# Fitting a Minibinder to a HEPN Domain Protein

Let's begin with the surface that the binder covered. It was a mostly helical patch, where leucine and valine side chains lay among charged and polar ones, with loops at its edges. It belonged to our target, a SAV-6107-like HEPN domain-containing protein from Streptomycetaceae, and the sequence here may be just one domain of that protein.

Target sequence: MNHDMVLRTRVLLLDEGRLGPTVELRAFRLMASVSPAAYLPKLSRALVASSSGLKRWARPELWPAFLEEAVAAAERMDVSDPLRADVLFEARDAYQAHLRAVGRLSEALPGSATATGPGRAERGGQ

Our starting point was a 92-residue minibinder that met this surface mainly with its β-strands.

Starting design: MKKLIDVKVYEYKLKGKTYYVVKITFEIGKDGEKEELTLIIAFKAKKGVAFQDEFDKPPSKEAKEIAKELKEKLKKADTKEEIEEVVKEVFN

The two are predicted to dock like this:
């Protein structure tokens, strides 16, 4: 079944007709799973684009998840790929910009370990 | 040098249009430094202008030139048999 889905998905992306944002992301996710060298950068960049007001209808509550996925997709790129540094920077920059806009910067930064600490501060008895 | 290992041509029809996806496995390079790549080229039949291509790993400059030559020659191919002949011609 994967062969027919992959073939259909390539044709949909080629047809140049406008894909809705959900269909486009699903297509890029499928393609990144079978052709990661070609589609991880496209997936990352599409997720960044979907997390802004550039799409016809913005859903800000979804943007953190999209941006986390965009960073993850860029991190999965081959380290020898010359595009990797740019794609990863774009995803990370967009994620940080989003968190600054919503006032959650301290929750996003790994360097803020105390703020992100698993803080389950179990003081209990032992 | 370049050497063809395999070629597969897939035909798909959507909304009355015919599309081809061509999967080409080939080897390039010189003694001691050869690389095997899979290139996929997708295009709409009879239009000859809308091409997508992708490699299974980041391609060298030589591999990119092969893809460019293939896309140019595939502009005139309208059948699976013509597509296979174009691929064979590029690889000898």
């Amino acid at each position: 079944m994967n062969h027919d889905m992959v073939l259909r998905t390539r044709v949909l992306l080629l047809d140049e007709g406008r894909l809705g944002p959900t269909v486009e992301l699903r297509a890029f996710r499928l393609m990144a799973s079978v052709s990661p060298a070609a589609y991880l950068p496209k997936l990352s960049r599409a997720l960044v684009a979907s997390s802004s007001g550039l799409k016809r209808w913005a859903r800000p509550e979804l943007w953190p998840a999209f941006l986390e996925e965009a960073v993850a997709a860029a991190e999965r790129m081959d380290v020898s790929d010359p595009l990797r540094a740019d794609v990863l920077f774009e995803a990370r920059d967009a994620y940080q910009a989003h968190l600054r806009a919503v006032g959650r910067l301290s929750e996003a930064l790994p360097g803020s370990a105390t703020a992100t600490g698993p803080g389950r501060a179990e003081r209990g008895g032992q | 040098m370049k050497k063809l290992i395999d070629v597969k041509v897939y035909e798909y029809k959507l909304k009355g249009k015919t599309y081809y996806v061509v999967k080409i496995t080939f080897e390039i390079g010189k003694d001691g430094e050869k690389e095997e790549l899979t290139l996929i080229i997708a295009f709409k039949a009879k239009k000859g202008v809308a091409f997508q291509d992708e490699f299974d790993k980041p391609p060298s400059k030589e591999a990119k030139e092969i893809a460019k030559e293939l896309k140019e020659k595939l502009k005139k191919a309208d059948t699976k048999e013509e597509i296979e002949e174009v691929v064979k011609e590029v690889f000898n």

Every structure and binding effect you will meet here was computed, and none was measured.

Keep two neighborhoods in mind. In one, the binder's Y10, Y12, L14, Y19 and V21 lay along the target helix running through H3, L7, V11 and L14. In the other, the binder's I40, Q52 and E54 gathered around the target's R10, L13 and Y39, while the binder's P58 reached a target loop farther out. Both chains had an L14, so watch whose is whose. In each trial, a script mutated the best design so far, and the result was compared with that design.

## Trial 1: Y19→I and F51→L

We begin with Y19→I and F51→L, which together were predicted to weaken binding. The binder's Y19, on the second strand, had rested against the target's V11 and L14 and hydrogen-bonded to D15, whereas the binder's loop residue F51 only grazed the target's L14. The mutant could not be placed reliably on the target. Isoleucine lacks both the ring and the hydroxyl of tyrosine, which made position 19 the likelier culprit, although this trial could not separate the mutations. We kept the starting design.

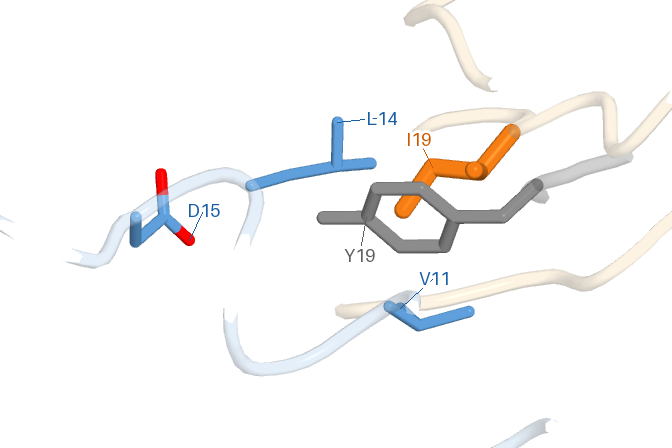
Y19→I beside the target's V11, L14 and D15, with the old side chain in gray, the new one in orange and target residues in blue. Each close-up shows one of several predicted models, with close polar atoms joined by dashes; the text goes by what most predictions agree on, which may be fewer bonds.

## Trial 2: V21→Y

With V21→Y, the modelled interaction stayed about the same. Valine, on the binder's second strand, had touched the target's L7, and the longer tyrosine reached R10 as well. Meanwhile, the binder's Y10 lost touch with the target's H3, so gain and loss may have cancelled. The mutation was set aside.

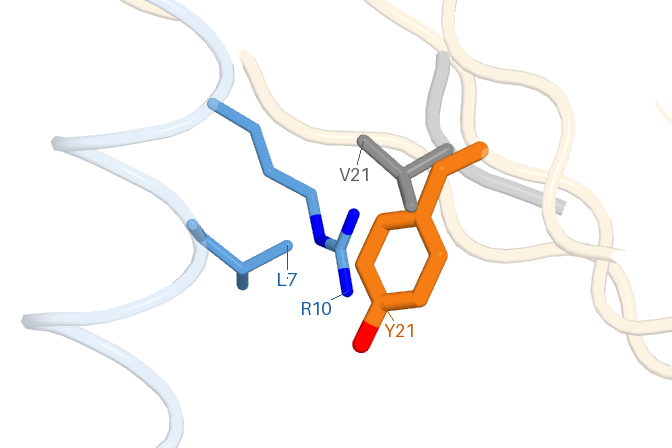
V21→Y with the target's L7 and R10.

## Trial 3: F43→Y

F43→Y was predicted to be harmless, though no help either. This third-strand residue of the binder just brushed the target's L14 with either ring, and the added hydroxyl found no partner on the target. Phenylalanine stayed.

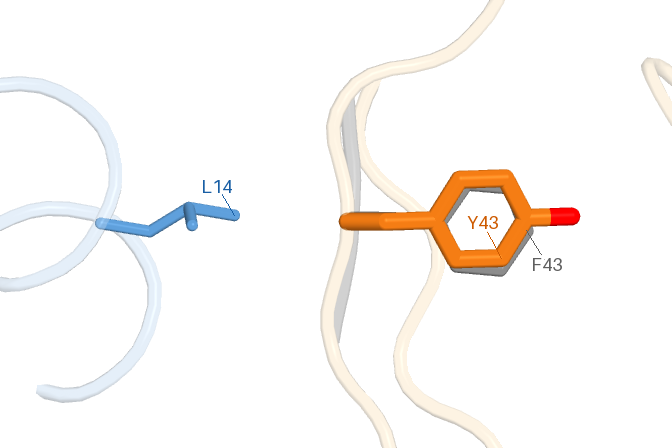
F43→Y near the target's L14.

## Trial 4: A50→N and K57→E

Next came A50→N and K57→E, which left predicted binding essentially unchanged. Both sat in binder loops. Alanine had skimmed the target's L14, and asparagine skimmed E16 too, while position 57 hardly met the target's A37 with either charge. Elsewhere, the binder's A42 gained contact with the target's L14, to no evident benefit. Neither mutation was carried forward.

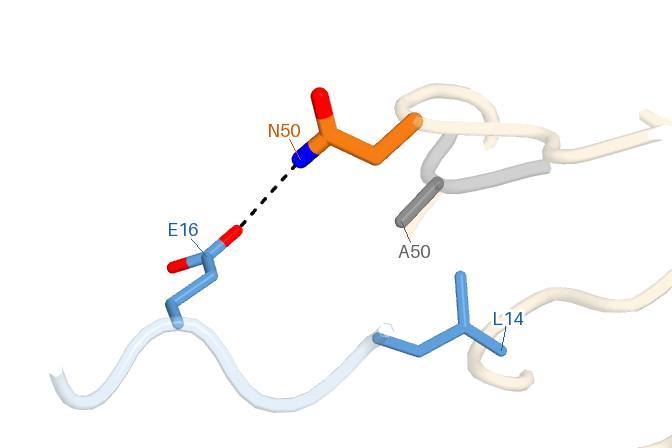
A50→N alongside the target's L14 and E16.

## Trial 5: E11→I and F51→Y

The design with E11→I and F51→Y performed on a par with the starting design in silico. On the binder's first strand, E11 had made glancing contact with the target's L7, and isoleucine made no lasting contact at all. Position 51 remained at the fringe of the target's L14. Both side chains seemed too peripheral for these swaps to matter, and we left them as they had been.

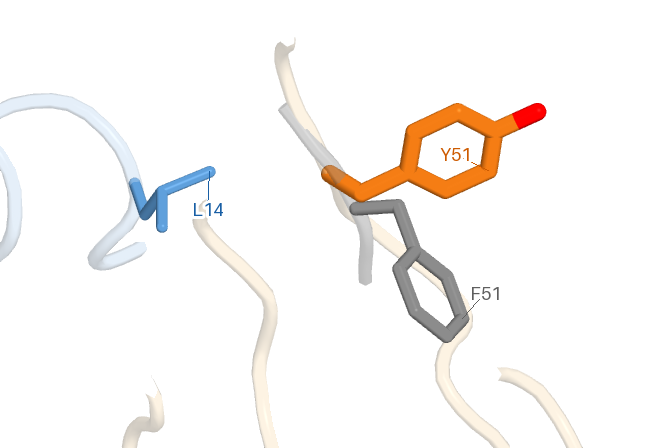
F51→Y near the target's L14.

## Trial 6: I40→S and Q52→P

I40→S combined with Q52→P was predicted to impair binding. The binder's I40, on the third strand, had leaned against the target's R10. Its Q52, on the fourth, had hydrogen-bonded to the backbone of the target's L13 and touched L14. No dependable arrangement of the mutant complex emerged. Serine gives up most of isoleucine's nonpolar surface, and proline both removes the side-chain amide and tends to disrupt a strand, so either could have been responsible. Both were discarded.

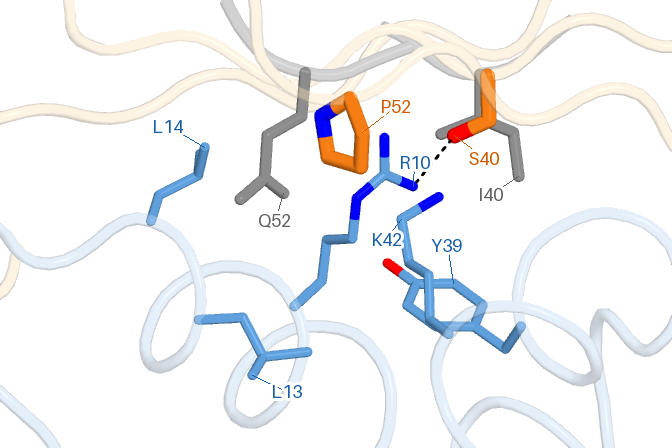
Q52→P and I40→S among the target's R10, L13, L14, Y39 and K42.

## Trial 7: E54→R

Now consider E54→R, which made the modelled interaction much weaker. Look at what the binder's glutamate had been doing from the fourth strand: it formed a salt bridge with the target's R10, hydrogen-bonded to S35 and Y39, and lay against A38. With arginine there, the binder's position became uncertain. The natural inference was that a pocket suited to a carboxylate could not accommodate a longer, positive side chain facing another arginine. We kept E54.

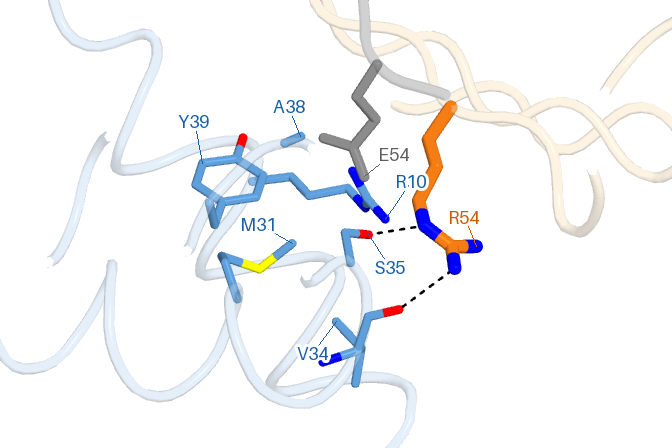
E54→R amid the target's R10, M31, V34, S35, A38 and Y39.

## Trial 8: Y12→F and F43→K

The pair Y12→F and F43→K underperformed in silico. The binder's Y12, on the first strand, had spread across the target's L7, R8 and V11, while its F43 was marginal to the interface. The mutant gave no trustworthy complex to inspect. Losing the hydroxyl at 12 might have mattered, or lysine might have unsettled the binder at 43, where another aromatic ring had been tolerated. The contacts could not decide between these, and the starting design stood.

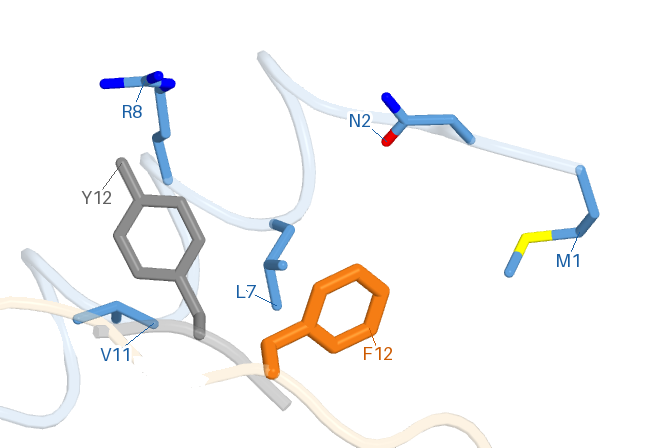
Y12→F with the target's M1, N2, L7, R8 and V11.

## Trial 9: Y10→F and L14→M

Changing the binder's first strand with Y10→F and L14→M was predicted to be neutral. Phenylalanine kept tyrosine's contact with the target's L7 but lost the one with H3, and methionine covered the target's V11 as leucine had. These conservative swaps apparently preserved enough of the nonpolar contact, but we did not adopt them.

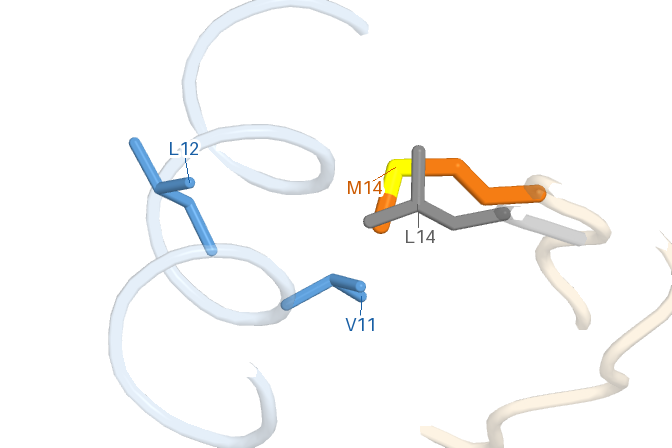
The binder's L14→M beside the target's V11 and L12.

## Trial 10: Q52→N

Q52→N was predicted to strengthen binding greatly. Glutamine had engaged the backbone of the target's L13 and touched the target's L14. Asparagine, shorter by one methylene group, hydrogen-bonded to the target's Y39 instead. Elsewhere, the binder's Y19 lost its hydrogen bond to the target's D15. Perhaps the shorter amide let the strand settle more comfortably, but the contacts alone did not account for so large an effect. This became the best design so far.

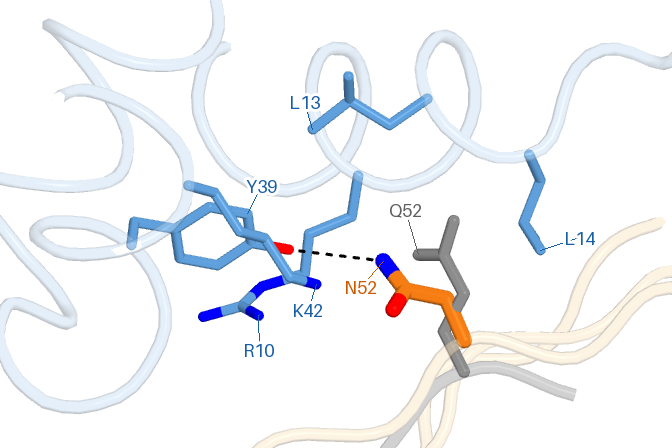
Q52→N among the target's R10, L13, L14, Y39 and K42.

## Trial 11: Y19→M

On that new background, Y19→M was predicted to be very harmful. The binder's tyrosine had still covered the target's V11 and L14, and with methionine no convincing bound arrangement was found. Notice that the hydrogen bond to the target's D15 was already absent before this mutation. That suggested the broad, rigid ring itself mattered, a reading that also fitted the isoleucine in trial 1. Y19 stayed.

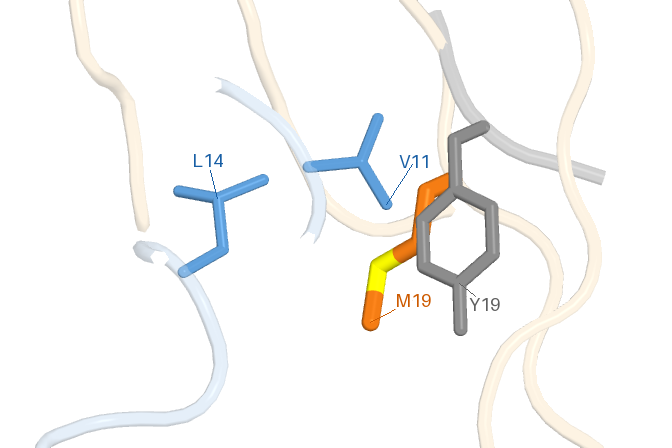
Y19→M against the target's V11 and L14.

## Trial 12: I40→W and D56→S

With I40→W and D56→S, the modelled interaction got stronger. Tryptophan lay against the target's R10, as isoleucine had, while the binder's V21 gave up a contact it had acquired with that arginine. Position 56, in a binder loop, only skirted the target's A37 before and after. An indole offers arginine a broad face and possible cation–π attraction, which would also fit the poorer showing of the serine-containing design in trial 6. Still, neither mutation was tested alone, and both were carried forward.

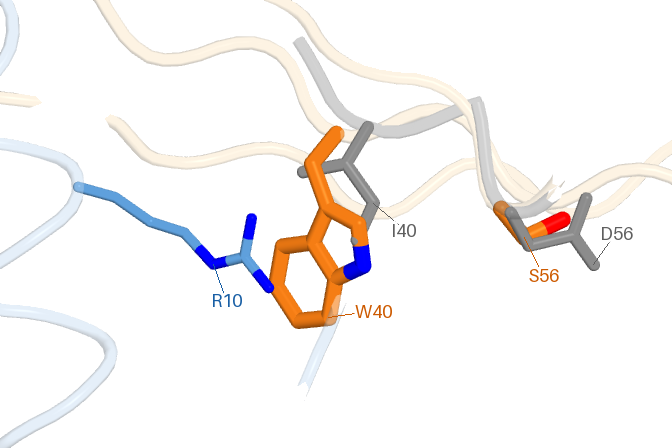
I40→W and D56→S, shown with the target's R10.

## Trial 13: Y10→E and A67→L

The design carrying Y10→E and A67→L outperformed the best design so far in silico. Glutamate kept tyrosine's contacts with the target's H3 and L7 and added a hydrogen bond to H3. The binder's E54 also nestled against the target's R10. Position 67, in the binder's first helix, had no persistent target contact with either side chain. The new hydrogen bond was an attractive explanation, since phenylalanine could not make it and had brought no gain in trial 9. However, leucine might have contributed through the binder's own fold. We kept both.

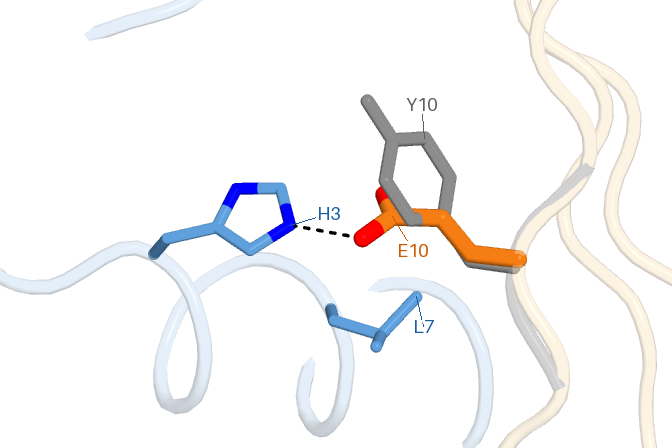
Y10→E beside the target's H3 and L7.

## Trial 14: A42→I

A42→I was predicted to improve binding. From the binder's third strand, alanine had reached only the target's R10, whereas isoleucine also met V11 and L14. The binder's L14 regained a contact with the target's V11 that had lapsed along the way, and its Y19 recovered the hydrogen bond to D15. In exchange, the binder's N52 lost its hydrogen bonds to the target's Y39 and R10 backbone, along with its contact with L13. Filling nonpolar space against the helix apparently outweighed those losses, and this became the best design so far.

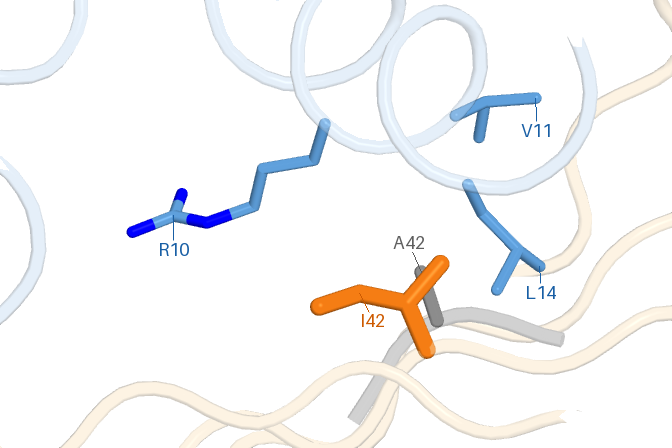
A42→I against the target's R10, V11 and L14.

## Trial 15: P58→I

Out in a binder loop, P58→I was predicted to weaken binding. Proline had rested against the target's D78 and D81, and isoleucine held on to D81 alone. Proline's ring also restrains the backbone, so the loop may have lost a useful shape. We retained proline.

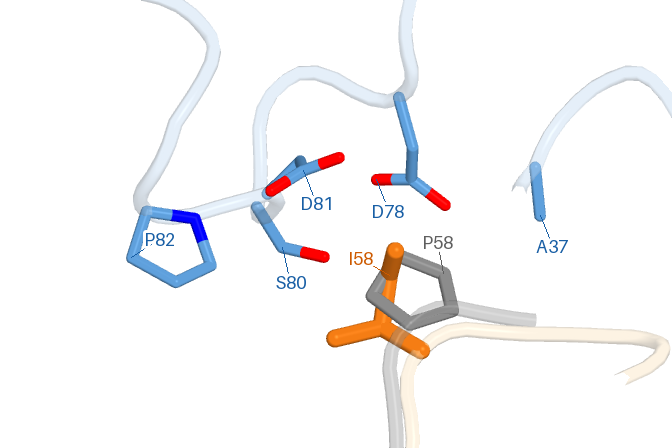
P58→I with the target's A37, D78, S80, D81 and P82.

## Trial 16: P58→K

At the same position, P58→K underperformed in silico. You might have expected lysine to pair with the target's D78 or D81, but it formed no salt bridge and merely grazed A37, D81 and L83. As with isoleucine, the loss of proline's compact fit and rigidity was a plausible cause. The mutation was dropped.

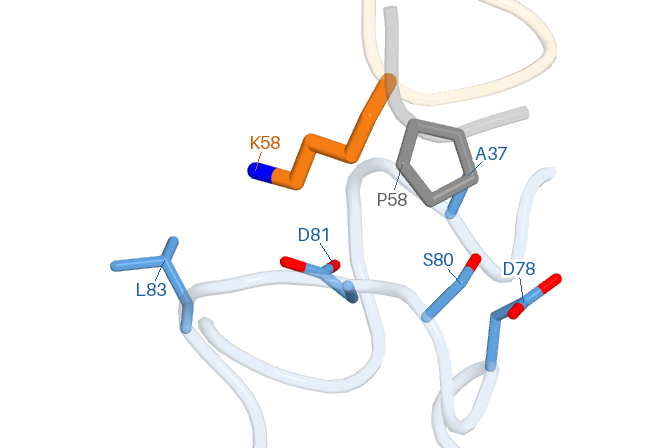
P58→K with the target's A37, D78, S80, D81 and L83.

## The final design

The best design overall came from trial 14 and carried Y10→E, I40→W, A42→I, Q52→N, D56→S and A67→L. It was predicted to bind far more strongly than the starting design, and its interface was modelled with confidence.

Final design: MKKLIDVKVEEYKLKGKTYYVVKITFEIGKDGEKEELTLWIIFKAKKGVAFNDEFSKPPSKEAKEILKELKEKLKKADTKEEIEEVVKEVFN

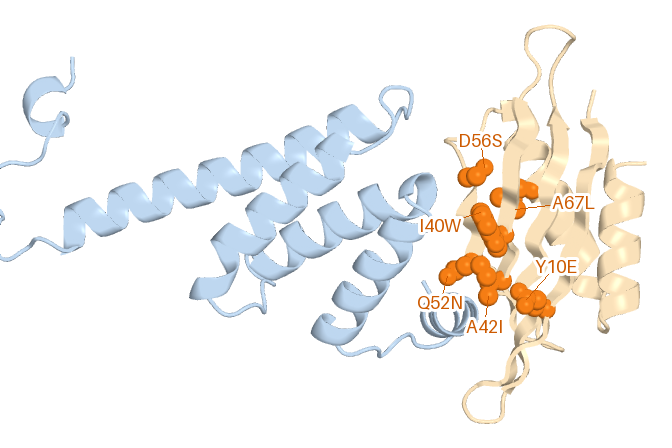
The whole final complex, with the target in pale blue, the binder in pale orange and the side chains that differ from the start as orange spheres.

## What this target wants from a binder

So what should you take away? Along the target's L7, V11 and L14, the predictions favored close nonpolar cover, with the tyrosine ring at binder position 19 and isoleucine at 42. The binder's Y12, L14 and V21 completed that cover. Around the target's R10, they favored glutamate at binder position 54, which also hydrogen-bonded to S35 and Y39. They preferred asparagine to glutamine at 52, although in the final model it simply rested against the target's L14.

Tryptophan at binder position 40, against the target's R10, and glutamate at 10, bonded to the target's H3, were favored too, each only as part of a pair of mutations. At the edges, the predictions favored proline at 58. The binder's K15 and K17 formed salt bridges with the target's E16 and D15, respectively, but their contribution was never tested.

Above all, the predictions argued against putting arginine at 54 or trading the ring at 19 for an aliphatic chain. They also disfavored isoleucine or lysine at 58, along with the pairs I40→S with Q52→P and Y12→F with F43→K. Changes confined to the fringe offered little, and most of the predicted gains came where the binder's strands met the helix bearing the target's R10.